Researcher: A phenylalanine on a short helix near the target's N terminus stands out at this site, which also takes in strands rich in leucine. The target is a DUF3822 family protein from a Bacteroidales bacterium, possibly a single domain of it.

Target sequence: MFTLVPEGFFDPATAREALAEVALVAESDKVFHKQIPHFGAVLIYNVSGGADTPPEIFDILQELPSCSEYNKLLCSWRDGELSMAVGQGRSLLLANSYNAPDFTTAQYFIFLALKSLQLNPEVTTIRFRHKLSAENEMALYRYFKAVECV

Starting 90-residue minibinder: RGRLIFYIAGNNLWLIPADLDTGDPPIFFSIDADDDDDDEVRRKARRALAIITANATPEQIRELIEALEAAGGSFFDVLRELLREYLENQ

Computed backbone of the complex, before any changes:
Amino acid sequence: MFTLVPEGFFDPATAREALAEVALVAESDKVFHKQIPHFGAVLIYNVSGGADTPPEIFDILQELPSCSEYNKLLCSWRDGELSMAVGQGRSLLLANSYNAPDFTTAQYFIFLALKSLQLNPEVTTIRFRHKLSAENEMALYRYFKAVECV
Amino acid sequence: RGRLIFYIAGNNLWLIPADLDTGDPPIFFSIDADDDDDDEVRRKARRALAIITANATPEQIRELIEALEAAGGSFFDVLRELLREYLENQ
Repeated sequence: MFTLVPEGFFDPATAREALAEVALVAESDKVFHKQIPHFGAVLIYNVSGGADTPPEIFDILQELPSCSEYNKLLCSWRDGELSMAVGQGRSLLLANSYNAPDFTTAQYFIFLALKSLQLNPEVTTIRFRHKLSAENEMALYRYFKAVECV
Repeated sequence: RGRLIFYIAGNNLWLIPADLDTGDPPIFFSIDADDDDDDEVRRKARRALAIITANATPEQIRELIEALEAAGGSFFDVLRELLREYLENQ
């Protein structure tokens, strides 16, 4: 689980309480934080294993500014989890992770997020941080202007 | 139980809807309130309105309206009025 806090509102002494306002945090979990300077944000997250293992959304937020499109959509779908962020120009519009055990479920959450942001997939390039199967890539081409995998 | 966490950080409105009863992950939304023109301001304010009204109670919306009164800028003024109109029509 994670949350984002503007840098000016972040207090490392209360990071656990800030995360607990929006997520269930077990007493045994450790709470870590990472700065995301491009968006003036601090990412706060919990780890059950004790080692600092940043969530996939951290890497997505670090990479999102490098997308050349005005409307930026960057995703990862790994181990039954969809992580995604949407940017516009220099602004971050959305960041979230979803439990998505199959790709159809991942697509549902992507379209739901775009609908909530009133963004049209037909004029949007969707980017994934990894290769997709040919079947999954083709499914996205039905709706998106372009599909880019790395 | 649903709630909406918000921050007004300079020209940015941050919205973090959360539902601790379900344990679902929070969703982060940000709206950059740097004004370009009236059409962009209205579009951004309507986006914010949709997110807020889908995720916040009337009491939380009243709290946000009060916070927006202290903020300066046409986006915050337009959003405040849209939220007031929403509450009046409930």

How do they fit together?

Modeller: Every structure and binding outcome here is predicted, not measured. That phenylalanine is target F9, met by Y7 and A9 on the binder's first strand. The binder's third strand pairs, backbone to backbone, with target L93 and A95. Each step is compared with the incumbent, the best design so far.

Researcher: The first step changes binder W to L at position 14 and F to L at position 29. Stronger binder, weaker binder, or no change?

Modeller: Weaker, by prediction. W14, on the second strand, covers target L4, V5, P6 and A41, while leucine reaches only P6. On the third strand, position 29 trades target L94 and L117 for L93. Binder S30 also loses its backbone pairing with L93, and binder D32 its hydrogen bond to target S91. This step cannot separate the two mutations.

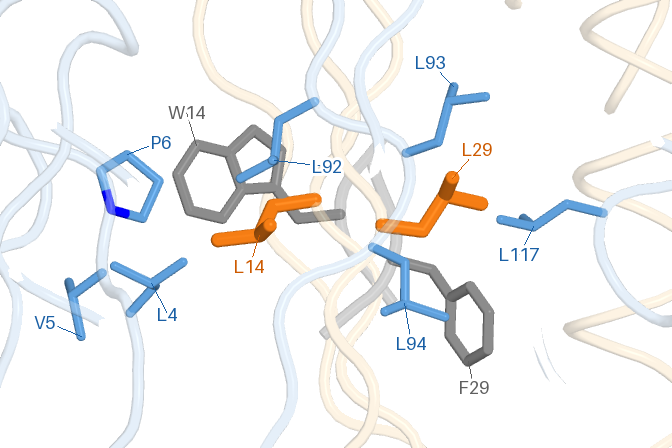
W to L at 14 and F to L at 29 near target L4, V5, P6, L93, L94 and L117, with old side chains gray, new ones orange and target residues blue. Only one of the repeated predictions is pictured each time, with dashes for its possible hydrogen bonds; the text counts only contacts that most of the models share.

Researcher: Tighter or looser after W to L at position 14 alone?

Modeller: Looser, in the model. Leucine retains target L4 and P6 but gives up V5 and A41. This nonpolar patch probably needs the breadth of the tryptophan ring. The starting design remains the incumbent.

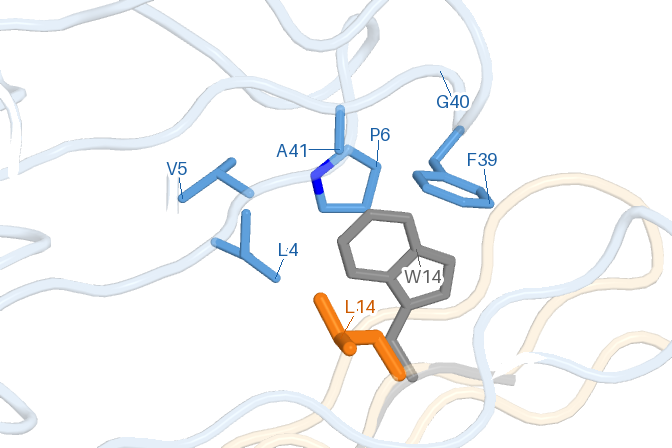
W to L at 14 beside target L4, V5, P6 and A41.

Researcher: Would P to N at position 25 disrupt binding?

Modeller: No, it is predicted to enhance it. The proline, in the binder loop before the third strand, touches only target M1. Asparagine keeps that contact, reaches target S97 and hydrogen bonds to its backbone. An amide can pair with polar groups as a proline ring cannot, which may explain the gain. This becomes the incumbent.

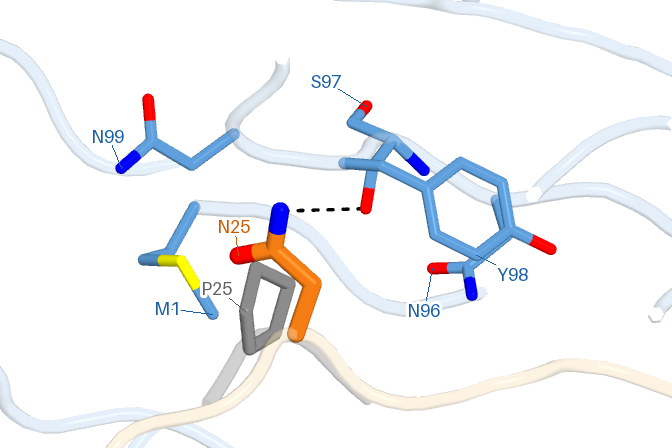
P to N at 25 beside target M1, N96 and S97.

Researcher: Good or bad for binding: P to A at position 17 with R to E at position 84?

Modeller: Good, as computed, and both are carried forward. Neither site, on the second strand and third helix respectively, holds a steady target contact before or after. Elsewhere, binder I16 meets target V22, N25 hydrogen bonds to target N96, and R47 to the backbone of target L117, while binder I5 and A9 lose target E21 and P6. Alanine restores a backbone NH and might let the strand settle, but neither mutation can be credited alone.

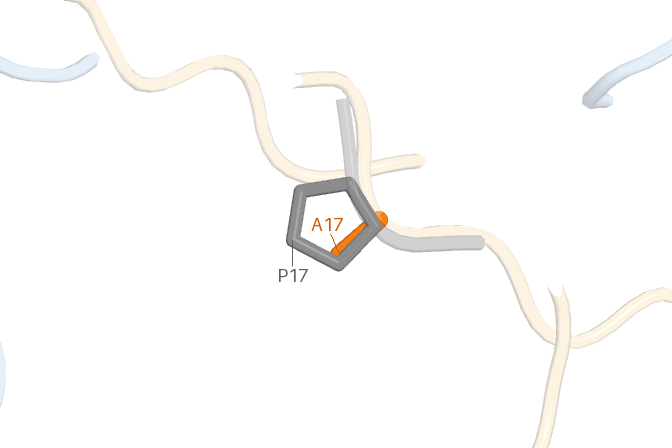
P to A at 17, with no target residue close enough to be drawn.

Researcher: Is I to V at position 5 positive, negative or null for affinity?

Modeller: Null, most likely, going by the prediction. This first-strand isoleucine rests against target V22, and valine does too, adding E21. Both are branched and nonpolar, so the missing carbon seems to matter little. The incumbent keeps I5.

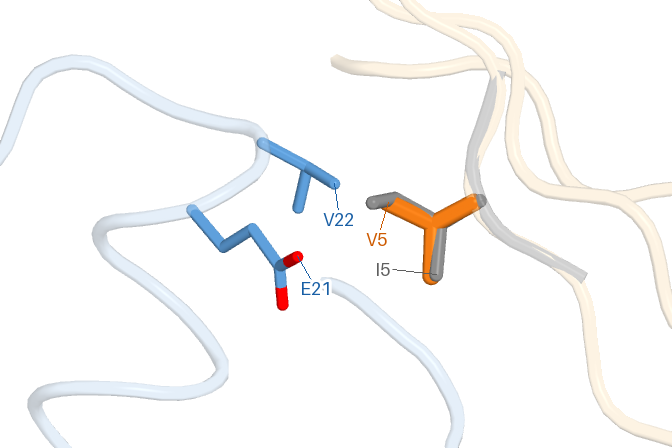
I to V at 5 beside target E21 and V22.

Researcher: True or false: D to K at position 32 would outperform the incumbent.

Modeller: False, it is predicted to underperform badly. D32, on the third strand, hydrogen bonds to target S91, which lysine merely grazes. A short carboxylate is well suited to accepting a bond from serine, and the long, positive lysine apparently cannot stand in. D32 stays.

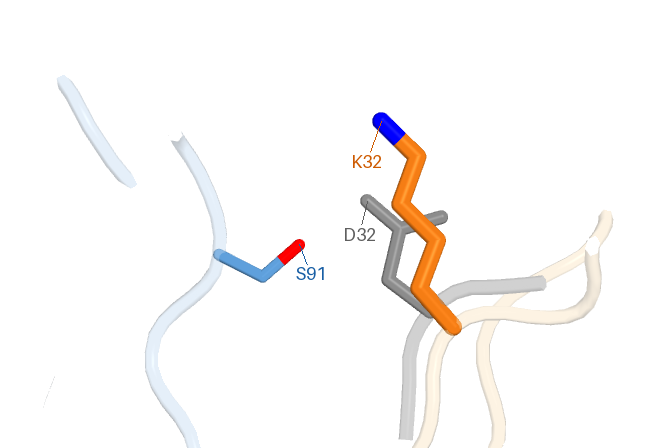
D to K at 32 beside target S91.

Researcher: Where does G to W at position 23 with R to F at position 47 belong: stronger, weaker or unchanged?

Modeller: Much weaker, the model says. The loop glycine only skims target M1 and L24. Tryptophan lies against V22, A23 and L24, but binder I16 loses V22 and L20 loses V22 and A23. On the first helix, phenylalanine keeps arginine's contact with target L117 but cannot hydrogen bond to its backbone. Either the displaced contacts or the missing bond could be responsible, and neither mutation is kept.

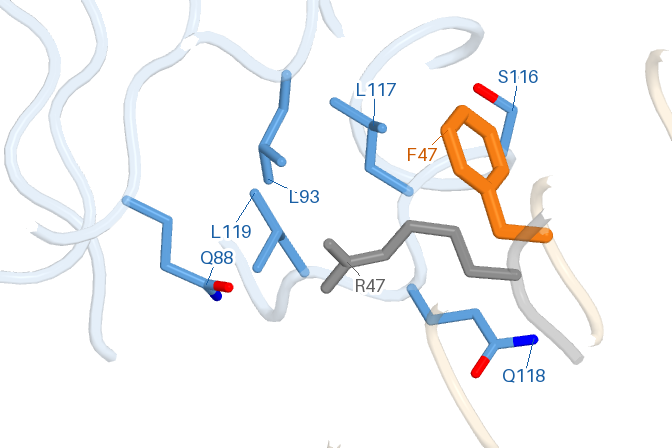
R to F at 47 near target Q88, L93, S116 and L117.

Researcher: Does I to Y at position 51 with Q to E at position 60 tighten or loosen binding?

Modeller: It loosens predicted binding greatly. I51, on the first helix, brushes target S116, while tyrosine finds no lasting contact. Position 60, on the second helix, has none either way. Binder I16 loses target V22, N25 its bond to N96, and F28 its side-chain contact with A95, though other contacts appear. The effect looks indirect, and its cause is unclear. Both are dropped.

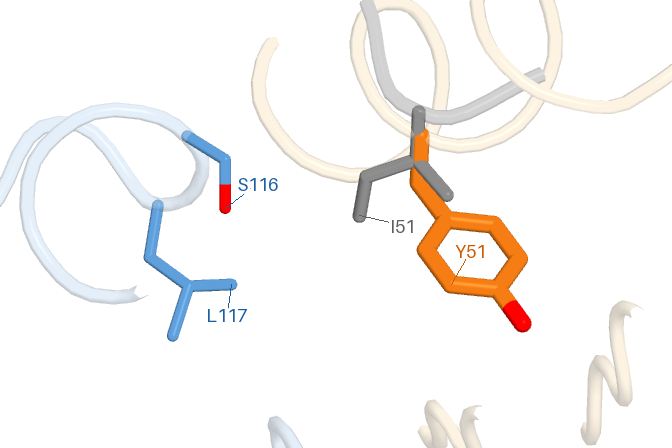
I to Y at 51 near target S116 and L117.

Researcher: Would D to Q at position 24 disrupt binding?

Modeller: Yes, severely, according to the prediction. The loop aspartate is only marginally in contact with target M1, and glutamine with M1 and N99, so the contacts do not explain it. Aspartate's charge or its ability to shape a turn might matter. D24 stays.

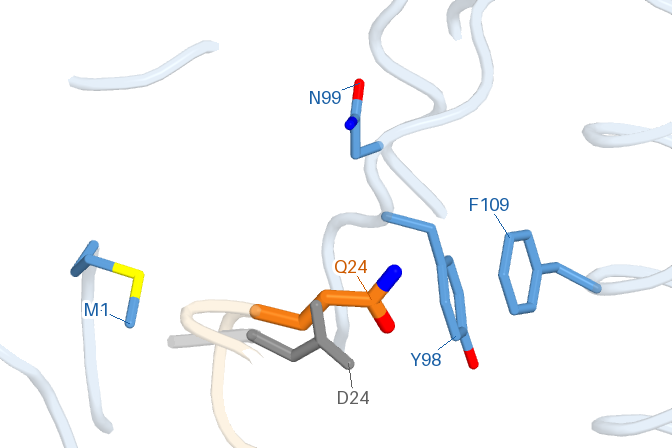
D to Q at 24 near target M1, Y98, N99 and F109.

Researcher: Is I to T at position 27 good or bad for binding?

Modeller: Neither, as modelled. Both residues sit on the third strand against target L94 and N96, and threonine adds a hydrogen bond to N96. Its branched shape suits a strand, and the bond may offset the smaller nonpolar surface. The incumbent keeps I27.

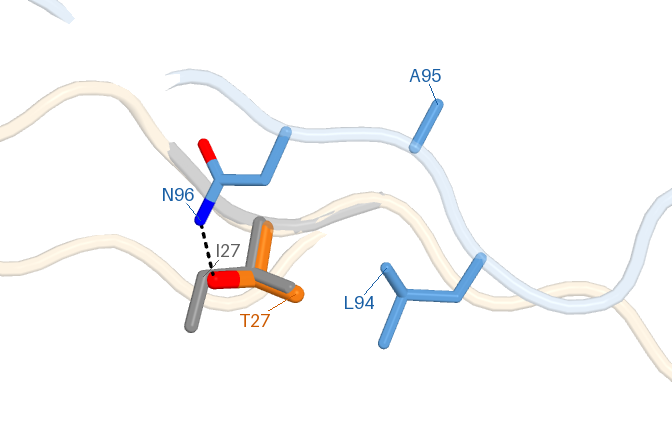
I to T at 27 beside target L94, A95 and N96.

Researcher: Rate F to L at position 29, by itself, as positive, negative or null for affinity.

Modeller: Strongly negative, the prediction suggests. In the incumbent, F29 spans target L94, S116 and L117, linking a strand to a helix. Leucine contacts L93 instead, and binder N25 loses its hydrogen bonds to target F2 and N96. The aromatic ring probably supplies a reach that leucine lacks, so F29 stays.

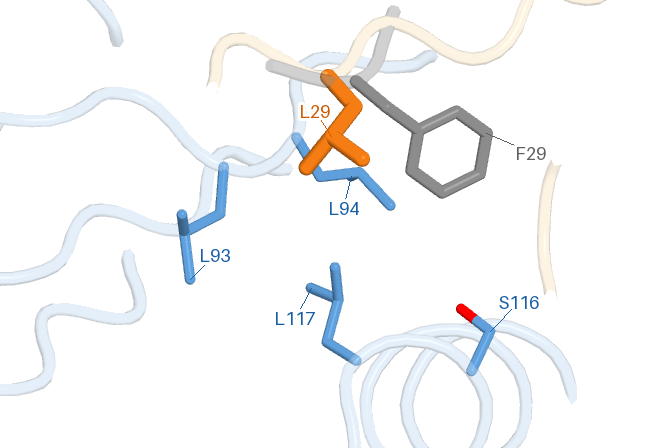
F to L at 29 beside target L93, L94, S116 and L117.

Researcher: True or false: N to E at position 12 with F to L at position 29 would beat the incumbent.

Modeller: False, it is expected to fall far short. Position 12, on the second strand, has no consistent target contact with either residue. L29 again abandons target L94, S116 and L117, this time for L92, and binder S30 loses its backbone pairing with target L93. The leucine alone is about as costly, so this says little about the glutamate. Neither is kept.

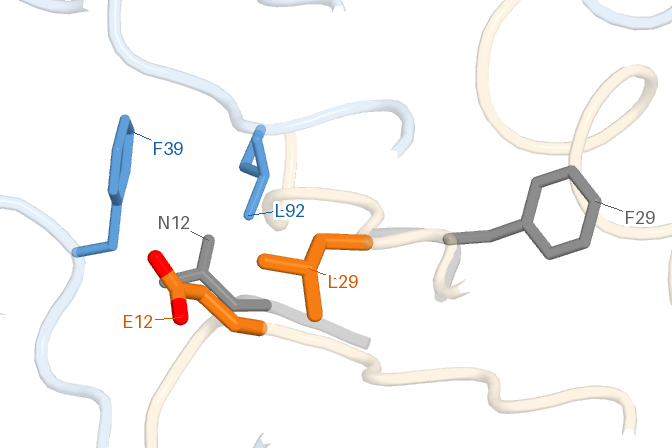
F to L at 29 and N to E at 12 with target F39 and L92, the old binder superposed on the new pose.

Researcher: Stronger, weaker or unchanged with A to E at position 9?

Modeller: Weaker, as predicted. The binder's alanine now only grazes target F9. Glutamate makes fuller contact with that ring, but binder W14 loses target L4. A charge beside a nonpolar patch may cost more than the added contact repays. A9 stays.

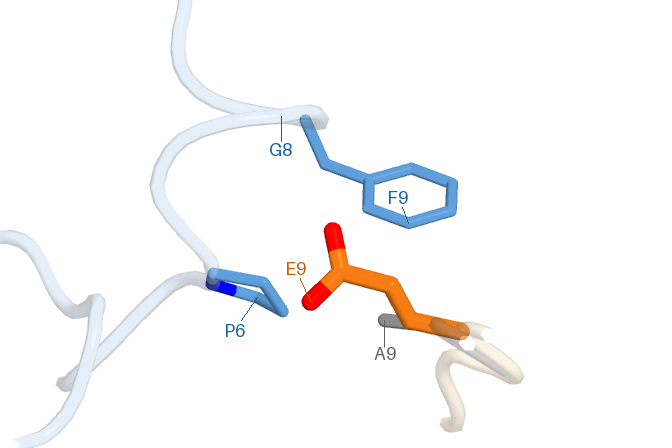
A to E at 9 beside target P6, G8 and F9.

Researcher: Tighter or looser after Y to D at position 7 with A to E at position 9?

Modeller: Far looser by prediction, and the model cannot place this binder reliably, so there are no new contacts to trust. In the incumbent, Y7 covers target V5, P6 and F9. The drop exceeds that of the glutamate alone, which suggests that trading the ring for another acid adds real harm. Both are dropped.

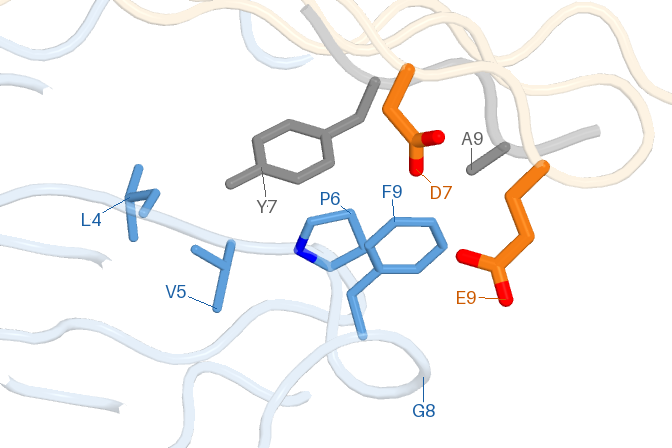
Y to D at 7 and A to E at 9 near target V5, P6 and F9.

Researcher: Does I to P at position 16 disrupt binding?

Modeller: Yes, the computed loss is large. I16, on the second strand, touches target V22, while proline has no steady contact. The binder shifts, gaining hydrogen bonds to target N96 and S97, but W14 loses target L4 and L20 loses V22 and A23. Proline lacks a backbone NH and probably distorts the strand. I16 stays.

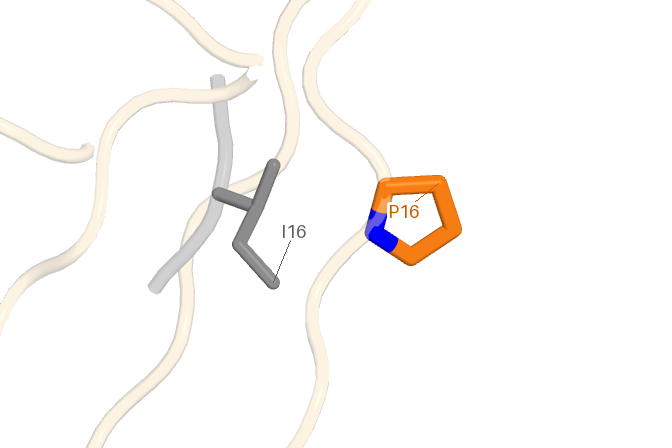
I to P at 16, with the old binder superposed on the new pose and no target residue near enough to show.

Researcher: Good or bad for binding: R to E at position 47?

Modeller: Very bad, in the model. Arginine lies against target L117 and hydrogen bonds to its backbone, whereas glutamate hardly reaches L93 or L117. Binder S30 also switches its backbone pairing from target L93 to L92. Like phenylalanine earlier, glutamate cannot donate that hydrogen bond, so a long donor seems to suit this spot. R47 stays.

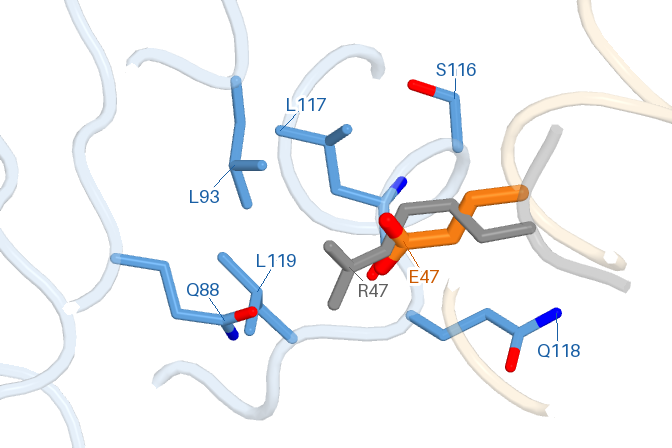
R to E at 47 near target Q88, L93, S116 and L117.

Researcher: Positive, negative or null for affinity: P to I at position 26?

Modeller: Very negative, most likely, on the computed result. The loop proline rests on target V22, while isoleucine leaves it and only skims N96. Binder I16 also loses V22, and L20 loses A23. Proline's rigid ring may hold the loop against this target helix. P26 stays.

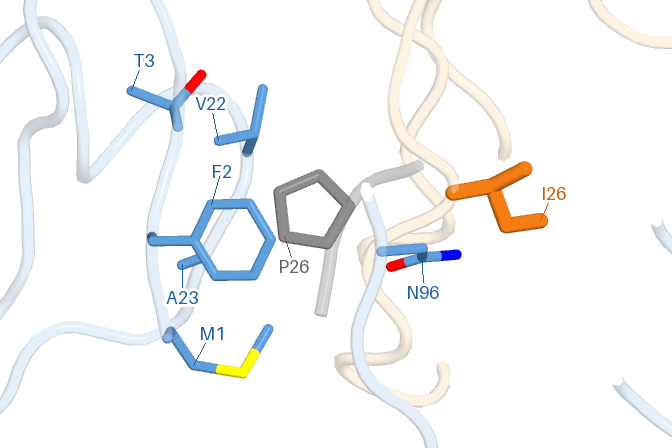
P to I at 26 near target F2, V22, A23 and N96.

Researcher: True or false: N to L at position 25 with P to F at position 26 would outperform the incumbent.

Modeller: False, it is predicted to underperform. The incumbent's N25 touches target M1 and F2 and hydrogen bonds to N96 and the F2 backbone. Leucine keeps only a faint contact with N96. F26 leaves target V22 for F2, T3, L4 and A95, with a backbone hydrogen bond to N96. That may soften the loss compared with isoleucine, though the two mutations cannot be separated. Neither is kept.

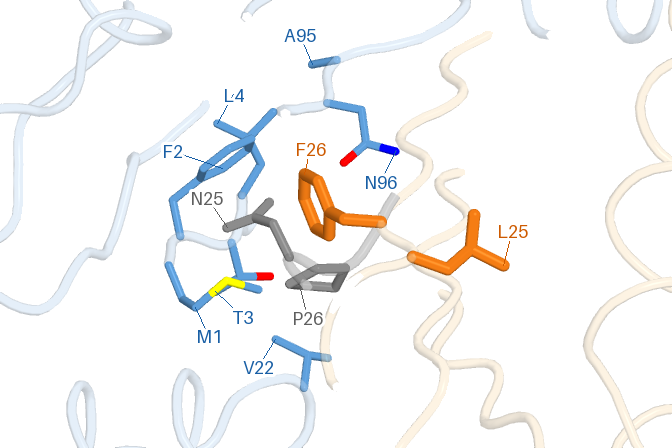
P to F at 26 and N to L at 25 near target F2, L4, V22, A95 and N96.

Researcher: Sort Y to L at position 7 with I to G at position 31: stronger, weaker or no change?

Modeller: Much weaker, by prediction. L7 keeps target P6 and F9 but loses V5. Position 31, on the third strand, has no steady target contact either way, yet its neighbours S30 and D32 lose their hydrogen bonds to target L93 and S91. Glycine may loosen that strand, but the smaller residue at 7 could also contribute. Both are dropped.

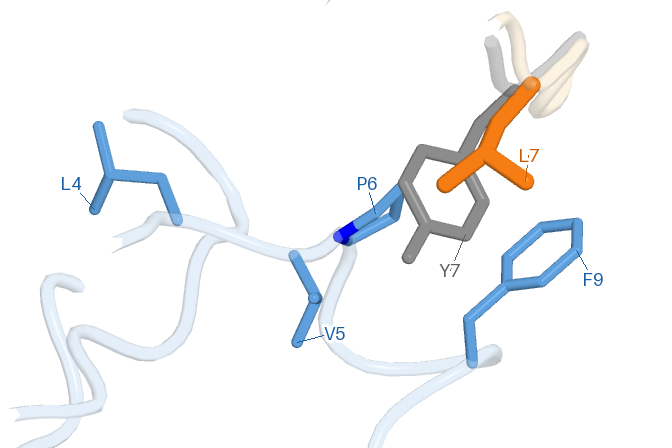
Y to L at 7 beside target L4, V5, P6 and F9.

Researcher: Which design comes out best overall?

Modeller: The one carrying P to N at position 25, P to A at position 17 and R to E at position 84. It is predicted to bind far better than the start, and its modelled interface is confident.

Final sequence: RGRLIFYIAGNNLWLIAADLDTGDNPIFFSIDADDDDDDEVRRKARRALAIITANATPEQIRELIEALEAAGGSFFDVLRELLEEYLENQ

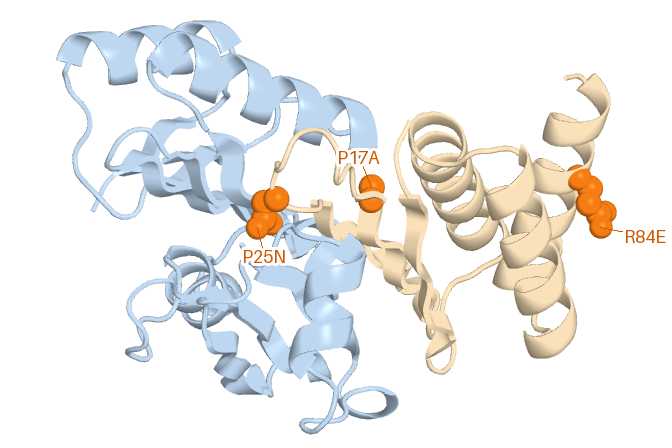
The final complex, with the target pale blue, the binder pale orange and side chains that differ from the start as orange spheres.

Researcher: What does this target want from a binder?

Modeller: The predictions favor broad aromatic side chains on its nonpolar patches: W14 over target L4, V5, P6 and A41, F29 across L94, S116 and L117, and probably Y7 against V5, P6 and F9. They also favor a paired strand, with binder F28 and S30 bonded to the backbone of target A95 and L93.

Around that core, the preferred polar residues are an amide at binder position 25 for target F2 and N96, a short acid at 32 for S91, and arginine at 47 for the L117 backbone. Binder I16 and P26 supply nonpolar cover for target V22, and D24 is worth keeping, though the reason is unclear. Valine at 5 and threonine at 27 are tolerated.

The predictions argue against shrinking the aromatics to leucine, placing acids beside target F9, reversing the charge at binder position 32 or 47, and putting proline at 16.